Nanobody substitutions against a Frankia DUF4345 protein

The target is a DUF4345 domain-containing protein from Frankia, possibly just one domain of it: MDDDRERRLAILCQLTGATCVAISAFHLALGTNRTVLGAGDVTASVDSHERFVLTIFGGYGLAWLRAARGRPVAVDEVRALSALMAAGGASRLISLAHRGRPHWFHLLLAGVEFALPAATIALTHGELPAGTRDVRPREDGAIA

The starting nanobody is: EVQLVESGGGLVQAGGSLRLSCVASGITIENNYMAWYRQPPGNERDWVATIYKERLYYADSVKGRFTVSRDNAKNTLYLQMNSLEPEDTATYYCWDHYGDIWGQGTLVTVSS

Predicted complex (target, then binder):
């Protein structure tokens, strides 16, 4: 992976992670009625469930930040986090099928949840055990 | 308690070699994302080398001269530094990505 793609991948991870943490913090601080658009006045059961899920989502955000903490970006971690995001986006399609169209903002989030995995694929495309140059000079052919 | 303890630093003439060690306790370094950083006097901490599973990564300034490795049985990370230059003078730290743990550092001074 070249330095420019590495930098862009790191920025993507940092922005994604920071956004997930910020969303978690806002939902926990303001509560489900005020933060889940289109929710209205939810029951205590829904609020309790939502706060748990958003706490986990904050941890998910921290995992994105950790993946970009060193050089190089931990590509294996990013690929796993991206797969989870795409699965989350896909789960919204189940809701659409069973419950119909939600508030438009949730449709926007579904789009983001597929676009981000696509972006990470683009930034890691062609990545092999990358960044490793042969730590020995090109004497690998010395086996012959 | 997780600890990383560097050793092997010292004074060496330009062109010389040193091997730094980082002994980990409280964590297993096998298959872990481990790195060496260095902080030249009065400057920010710079990345030197990373070992992640079977993959090795090096800063351009040290490629061909430094080798990172580990001994899983001793739970120890190594940095072999050859062809040392005065610009390599710094405090060298080992770092554990997973726990975000730093060692105390070991000073390397390369004299001309």
């Amino acid at each position: 992976m070249d330095d420019d793609r590495e930098r862009r991948l790191a920025i993507l991870c940092q922005l994604t992670g920071a956004t997930c943490v910020a969303i978690s913090a806002f939902h926990l601080a303001l509560g489900t009625n005020r933060t889940v658009l289109g929710a209205g006045d939810v029951t205590a059961s829904v609020d309790s469930h939502e706060r748990f899920v958003l706490t986990i989502f904050g941890g998910y955000g921290l995992a994105w930040l950790r993946a970009a903490r060193g050089r190089p970006v931990a590509v294996d971690e990013v690929r796993a986090l991206s797969a989870l995001m795409a699965a989350g986006g896909a789960s919204r399609l189940i809701s659409l099928a069973h419950r119909g169209r939600p508030h438009w903002f949730h449709l926007l989030l579904a789009g983001v949840e597929f676009a981000l995995p696509a972006a990470t694929i683009a930034l890691t495309h062609g990545e092999l055990p990358a960044g490793t140059r042969d730590v020995r000079p090109r004497e690998d052919g010395a086996i012959a | 308690e997780v600890q990383l303890v560097e050793s092997g630093g010292g004074l060496v003439q330009a062109g010389g070699s040193l091997r730094l060690s980082c002994v980990a306790s409280g964590i297993t370094i096998e298959n872990n994302y481990m790195a060496w950083y260095r902080q030249p006097p009065g400057n920010e901490r710079d990345w030197v080398a990373t070992i992640y599973k079977e993959r090795l990564y090096y800063a351009d300034s040290v490629k061909g001269r430094f080798t990172v490795s580990r001994d899983n049985a001793k739970n120890t990370l190594y940095l072999q530094m050859n062809s040392l230059e005065p610009e390599d003078t710094a405090t060298y730290y080992c770092w554990d990505h997973y726990g975000d743990i730093w060692g105390q550092g070991t000073l390397v001074t390369v004299s001309s």

All structures and outcomes here are computed, with no experimental check. Numbering runs sequentially along each chain, without an antibody scheme.

The nanobody sits on the target's Arg69–Ala74 loop. Its Tyr33, Trp47 and Thr50 hydrogen-bond to that loop's backbone, while its Lys53 and Arg55 form salt bridges with target Asp76. CDR3 meets target Arg66, Arg69, Gly70 and Glu77. Each variant is compared with the parent sequence, meaning the best design so far.

1. Y33P and Y98V alter CDR1 and CDR3. Tyr33 hydrogen-bonds to the backbone of target Arg71 and Pro72, and Tyr98 makes a backbone hydrogen bond to target Arg66. This variant is predicted to bind far less tightly than the parent sequence. No reliable pose emerges. Proline cannot supply tyrosine's hydrogen bonds, though either substitution could be responsible.

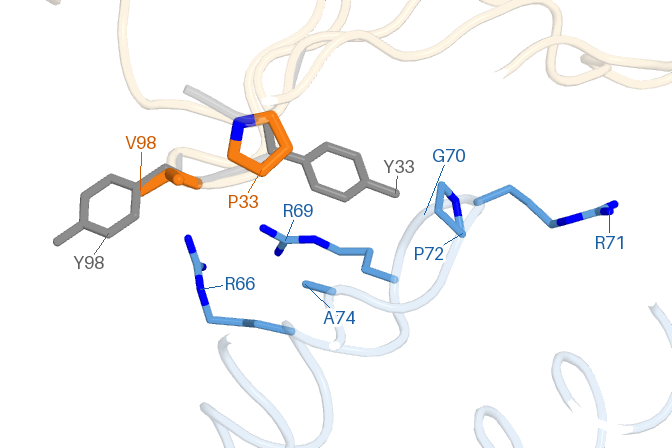
Y33P and Y98V overlaid on the parent pose near target Arg66, Arg71 and Pro72, with old side chains gray, new ones orange and target residues blue. The close-ups each come from a single predicted structure, whose polar contacts are dashed; the discussion ignores those that don't recur across predictions.

2. Y52V, Y57K and Y98R replace tyrosines that contact target Ala74, Pro72 and Arg66, respectively. The predicted verdict is strongly unfavorable. The placement becomes uncertain, perhaps because CDR2 loses two packing rings while CDR3 brings positive charge toward an arginine-rich surface.

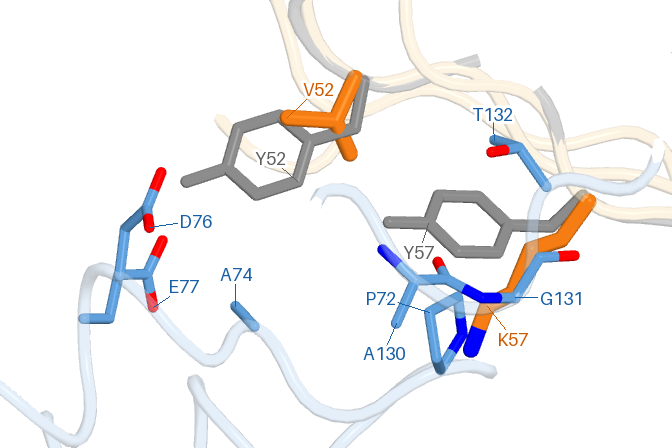
Y52V and Y57K overlaid on the parent pose near target Pro72 and Ala74.

3. Y57Q removes the ring against target Pro72, and G99N changes a CDR3 glycine with no lasting contact. By the model's reckoning, this is a much weaker binder. It finds no dependable position. Aromatic rings pack well against proline, so glutamine may be a poor stand-in.

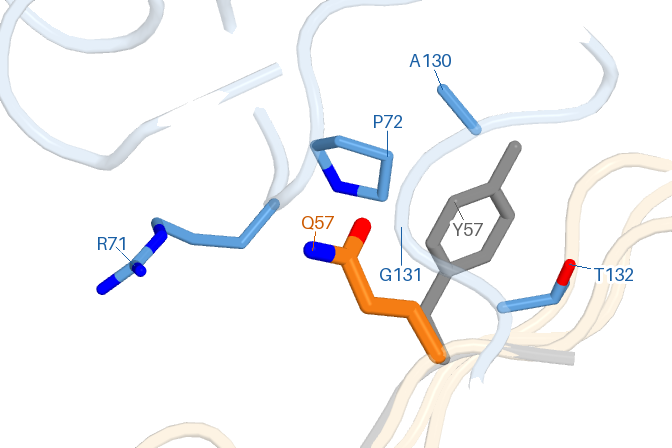
Y57Q overlaid on the parent pose near target Arg71 and Pro72.

4. Y33Q and Y57K replace two tyrosines touching target Pro72, while D100G removes a CDR3 salt bridge to target Arg69. The modelled complex seems far more loosely bound. Its pose is unresolved, and with three contacts altered, no single cause stands out.

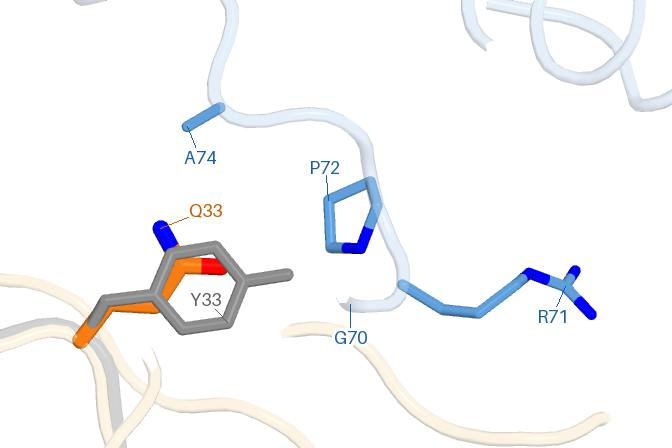
Y33Q overlaid on the parent pose near target Arg71, Pro72 and Ala74.

5. Y33L changes the tyrosine bonded to the target loop, and R55N changes a CDR2 arginine that pairs with target Asp76 and touches target Pro129. Predicted binding is much weaker, with no trustworthy pose. Leucine's side chain cannot hydrogen-bond and asparagine has no charge, so two polar anchors probably go together.

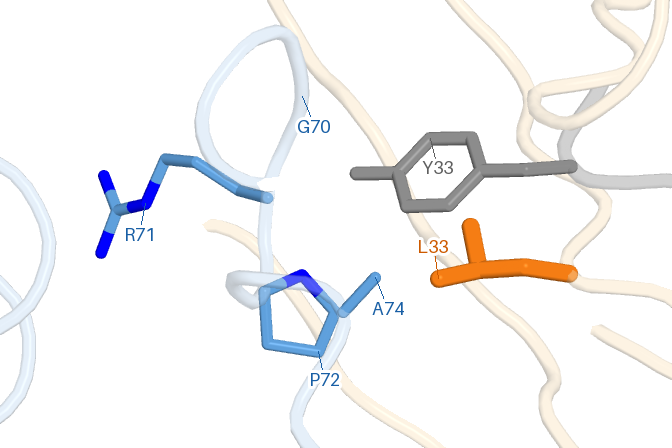
Y33L near target Gly70, Arg71, Pro72 and Ala74.

6. Y33P and Y57R again replace two rings that rest on target Pro72. The computed verdict is heavily unfavorable. The nanobody has no settled placement, plausibly because neither newcomer covers that proline as tyrosine does.

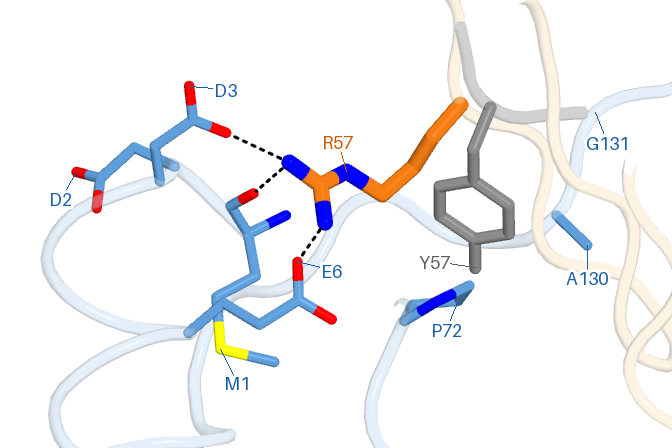
Y57R near target Pro72, Ala130 and Gly131.

7. E54R reverses the charge of a CDR2 residue without a steady contact, and R55K shortens the arginine paired with target Asp76. The model rates this variant a stronger binder, and it becomes the parent sequence. The pose shifts: Lys55 lies against target Asp134, and framework Lys63 reaches target Gly131. Closer engagement of this second target loop may help, but Arg54 also approaches the like-charged target Arg136, so the contacts explain the gain only partly.

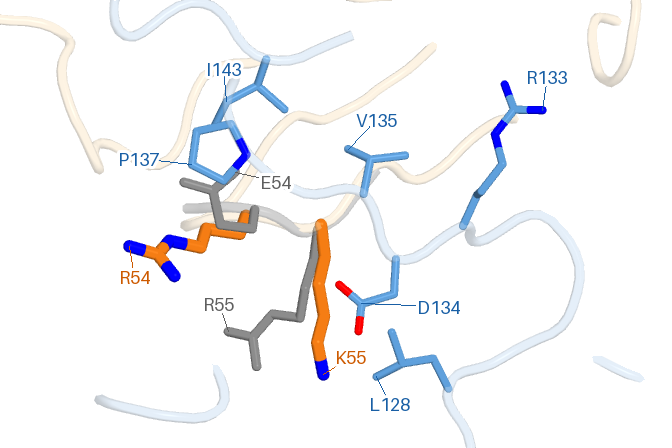
E54R and R55K near target Asp134 and Val135, with the old binder overlaid on the new pose.

8. Y33R, Y57W and G99L come together. Tyr33 grips the target's Gly70–Ala74 stretch, Tyr57 now touches target Pro72, Leu128 and Thr132, and Gly99 has no regular partner. The predicted complex seems more tightly bound, and all three substitutions carry forward. Arg33 keeps contact with target Ala74 and forms a salt bridge with target Asp76, while the binder's Lys53 loses its own. Trp57 packs against target Pro72 and Thr132 and hydrogen-bonds to the latter, whereas Leu99 only grazes target Arg69. Framework Tyr37 gains a hydrogen bond to the backbone of target Arg71. The new charge pair and larger ring are plausible contributors, though neither is tested alone.

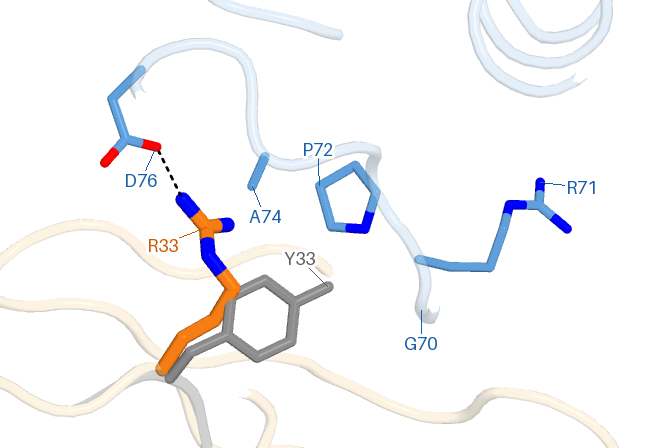
Y33R near target Pro72, Ala74 and Asp76.

9. R33K changes the new partner of target Asp76, and Y58F removes the hydroxyl from a CDR2 residue that brushes target Gly131 and Arg133. The variant is expected to bind far less tightly. No convincing pose remains, although both changes are conservative. Lysine may lack the reach and hydrogen-bonding geometry of arginine's guanidinium group.

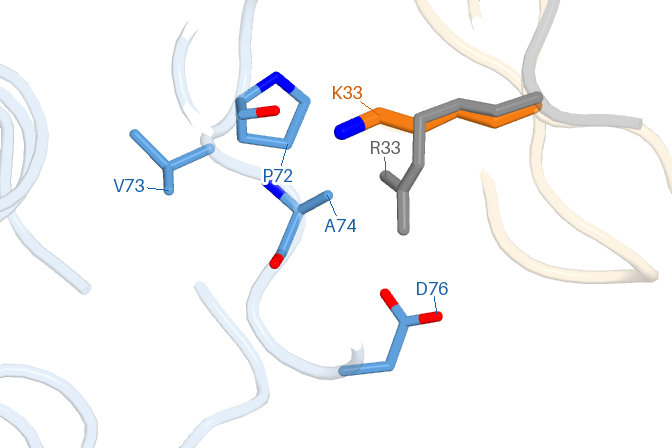
R33K overlaid on the parent pose near target Ala74 and Asp76.

10. Y52E replaces a tyrosine that now packs against and hydrogen-bonds to target Asp76, and Y98L replaces one lying on target Arg66. The prediction is sharply unfavorable. Leu98 makes a backbone hydrogen bond to target Arg66, but Glu52 finds no stable partner. The pose moves and Arg33 loses its salt bridge, suggesting that glutamate is repelled by the target's aspartate.

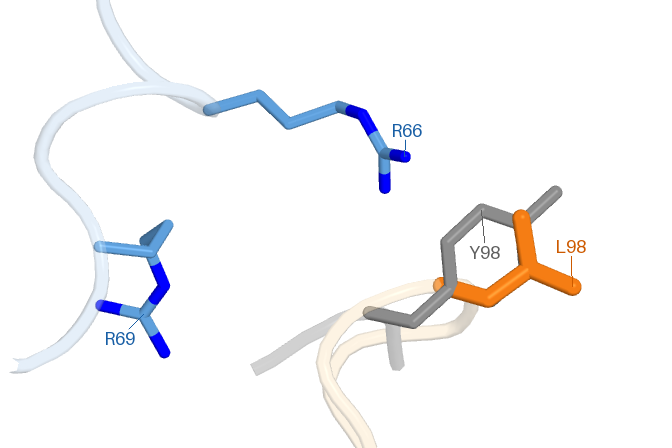
Y98L near target Arg66 and Arg69.

11. R54K changes a residue bonded backbone to backbone with target Val135, and D100F replaces the aspartate paired with target Arg69. The model makes this a weaker binder. Phe100 still packs on that arginine but cannot complement its charge, a likely cost. The pose also shifts, and binder positions 54 and 56 lose their backbone bonds to the target.

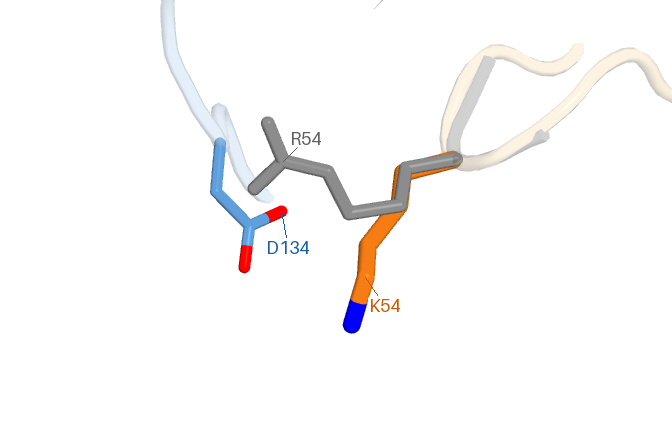
R54K near target Asp134, with the old binder overlaid on the new pose.

12. L56Y and Y58M alter CDR2, where Leu56 bonds through its backbone to target Arg133 and packs on target Val135, and Tyr58 makes only glancing contacts. The modelled complex seems about as tightly bound, and the parent sequence stays. Tyr56 packs against target Ala130, Gly131, Thr132 and Ile143, with backbone bonds to the first two, while Met58 skims target Ala130. These gains may offset losses such as Arg54's bond to target Val135.

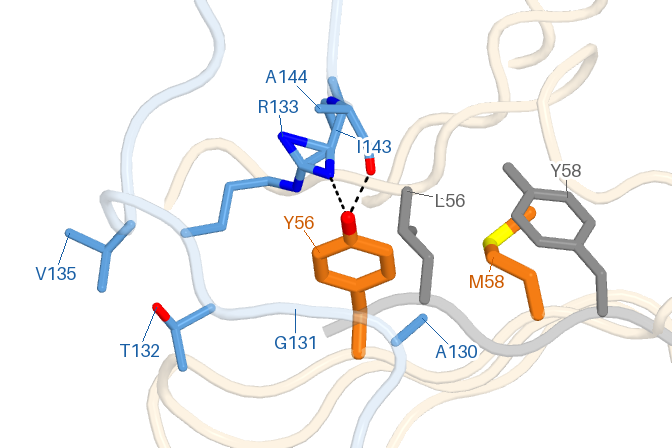
L56Y and Y58M near target Ala130, Gly131 and Thr132.

13. Y52W, Y58D and W95Q change the tyrosine bonded to target Asp76, the tyrosine brushing target Arg133, and a CDR3 tryptophan lying on target Arg69 and Gly70. Predicted binding is weaker. Asp58 gains a salt bridge with target Arg133, but Trp52 packs without the hydrogen bond and Gln95 scarcely reaches target Arg69. The losses at the central site apparently outweigh the peripheral gain.

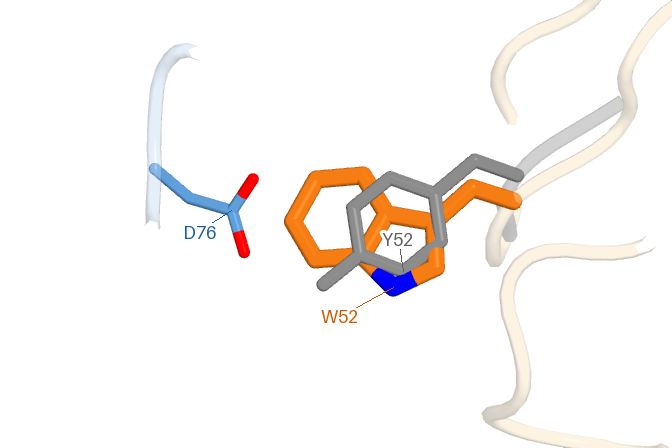
Y52W beside target Asp76.

14. K55R changes a lysine now only grazing target Leu128 and Arg133, and L56T replaces the leucine on target Val135. The computed verdict is neutral, so the parent sequence is kept. In a shifted pose, Arg55 hydrogen-bonds to the backbone of target Leu128, and Thr56 lightly touches target Asp134 and Glu139. The backbone bonds from binder positions 54 and 56 disappear, suggesting they are replaceable.

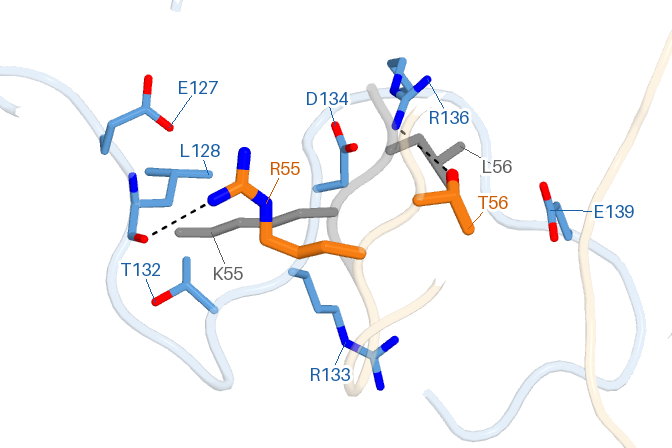
K55R and L56T near target Leu128, Asp134 and Glu139.

15. R33H and Y52M replace both partners of target Asp76, while R54W changes the residue bonded to target Val135. By the model's estimate, this is a far weaker binder. His33 retains only packing on target Ala74, Met52 skims the target's Pro72–Val75 stretch, and Trp54 rests on target Pro137. Losing both polar links to the aspartate is the likeliest explanation.

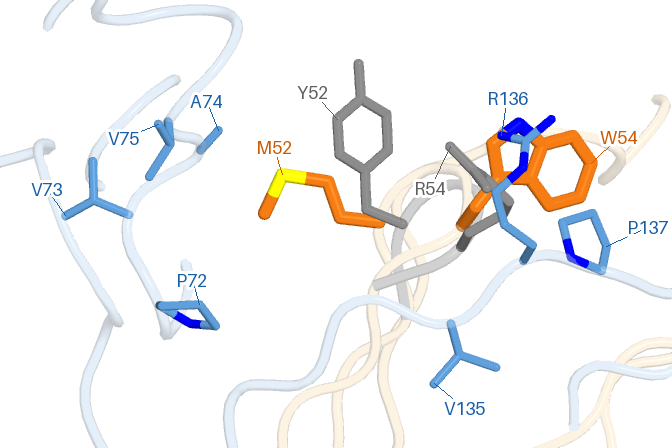
Y52M and R54W near target Ala74, Val135 and Pro137.

The best design is variant 8, carrying Y33R, E54R, R55K, Y57W and G99L. It is predicted to bind far better than the starting nanobody, with moderate confidence in the interface. Its sequence is: EVQLVESGGGLVQAGGSLRLSCVASGITIENNRMAWYRQPPGNERDWVATIYKRKLWYADSVKGRFTVSRDNAKNTLYLQMNSLEPEDTATYYCWDHYLDIWGQGTLVTVSS

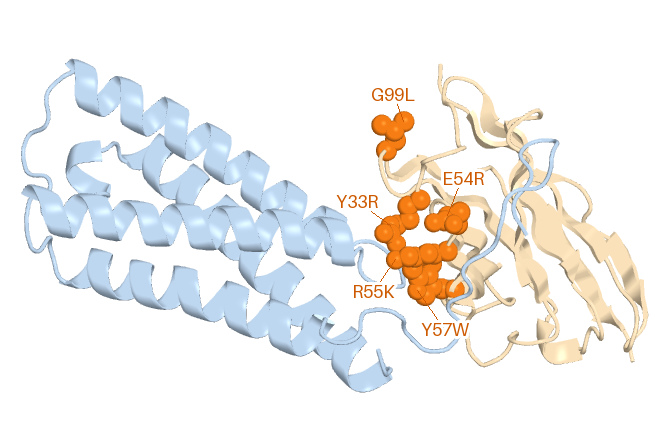
The final complex, with the target pale blue, the binder pale orange and side chains that differ from the start as orange spheres.

The predictions favor a binder centered on the target's Arg69–Asp76 stretch, with its Tyr37, Trp47 and Thr50 hydrogen-bonding to the backbone of target Arg71. Target Asp76 is best served by arginine at binder position 33 and tyrosine at 52. Target Pro72 suits an aromatic ring at 57, with tryptophan in the best design. In CDR3, Trp95 and an acidic residue at 100 complement target Arg69, while His97 and Tyr98 meet target Arg66. Binder positions 55, 56 and 58 appear more tolerant.

The predictions discourage an acid at binder position 52, flexible polar side chains at 57, and giving up the salt bridges at 33 or 100. Every variant combines substitutions, so these individual preferences remain inferences.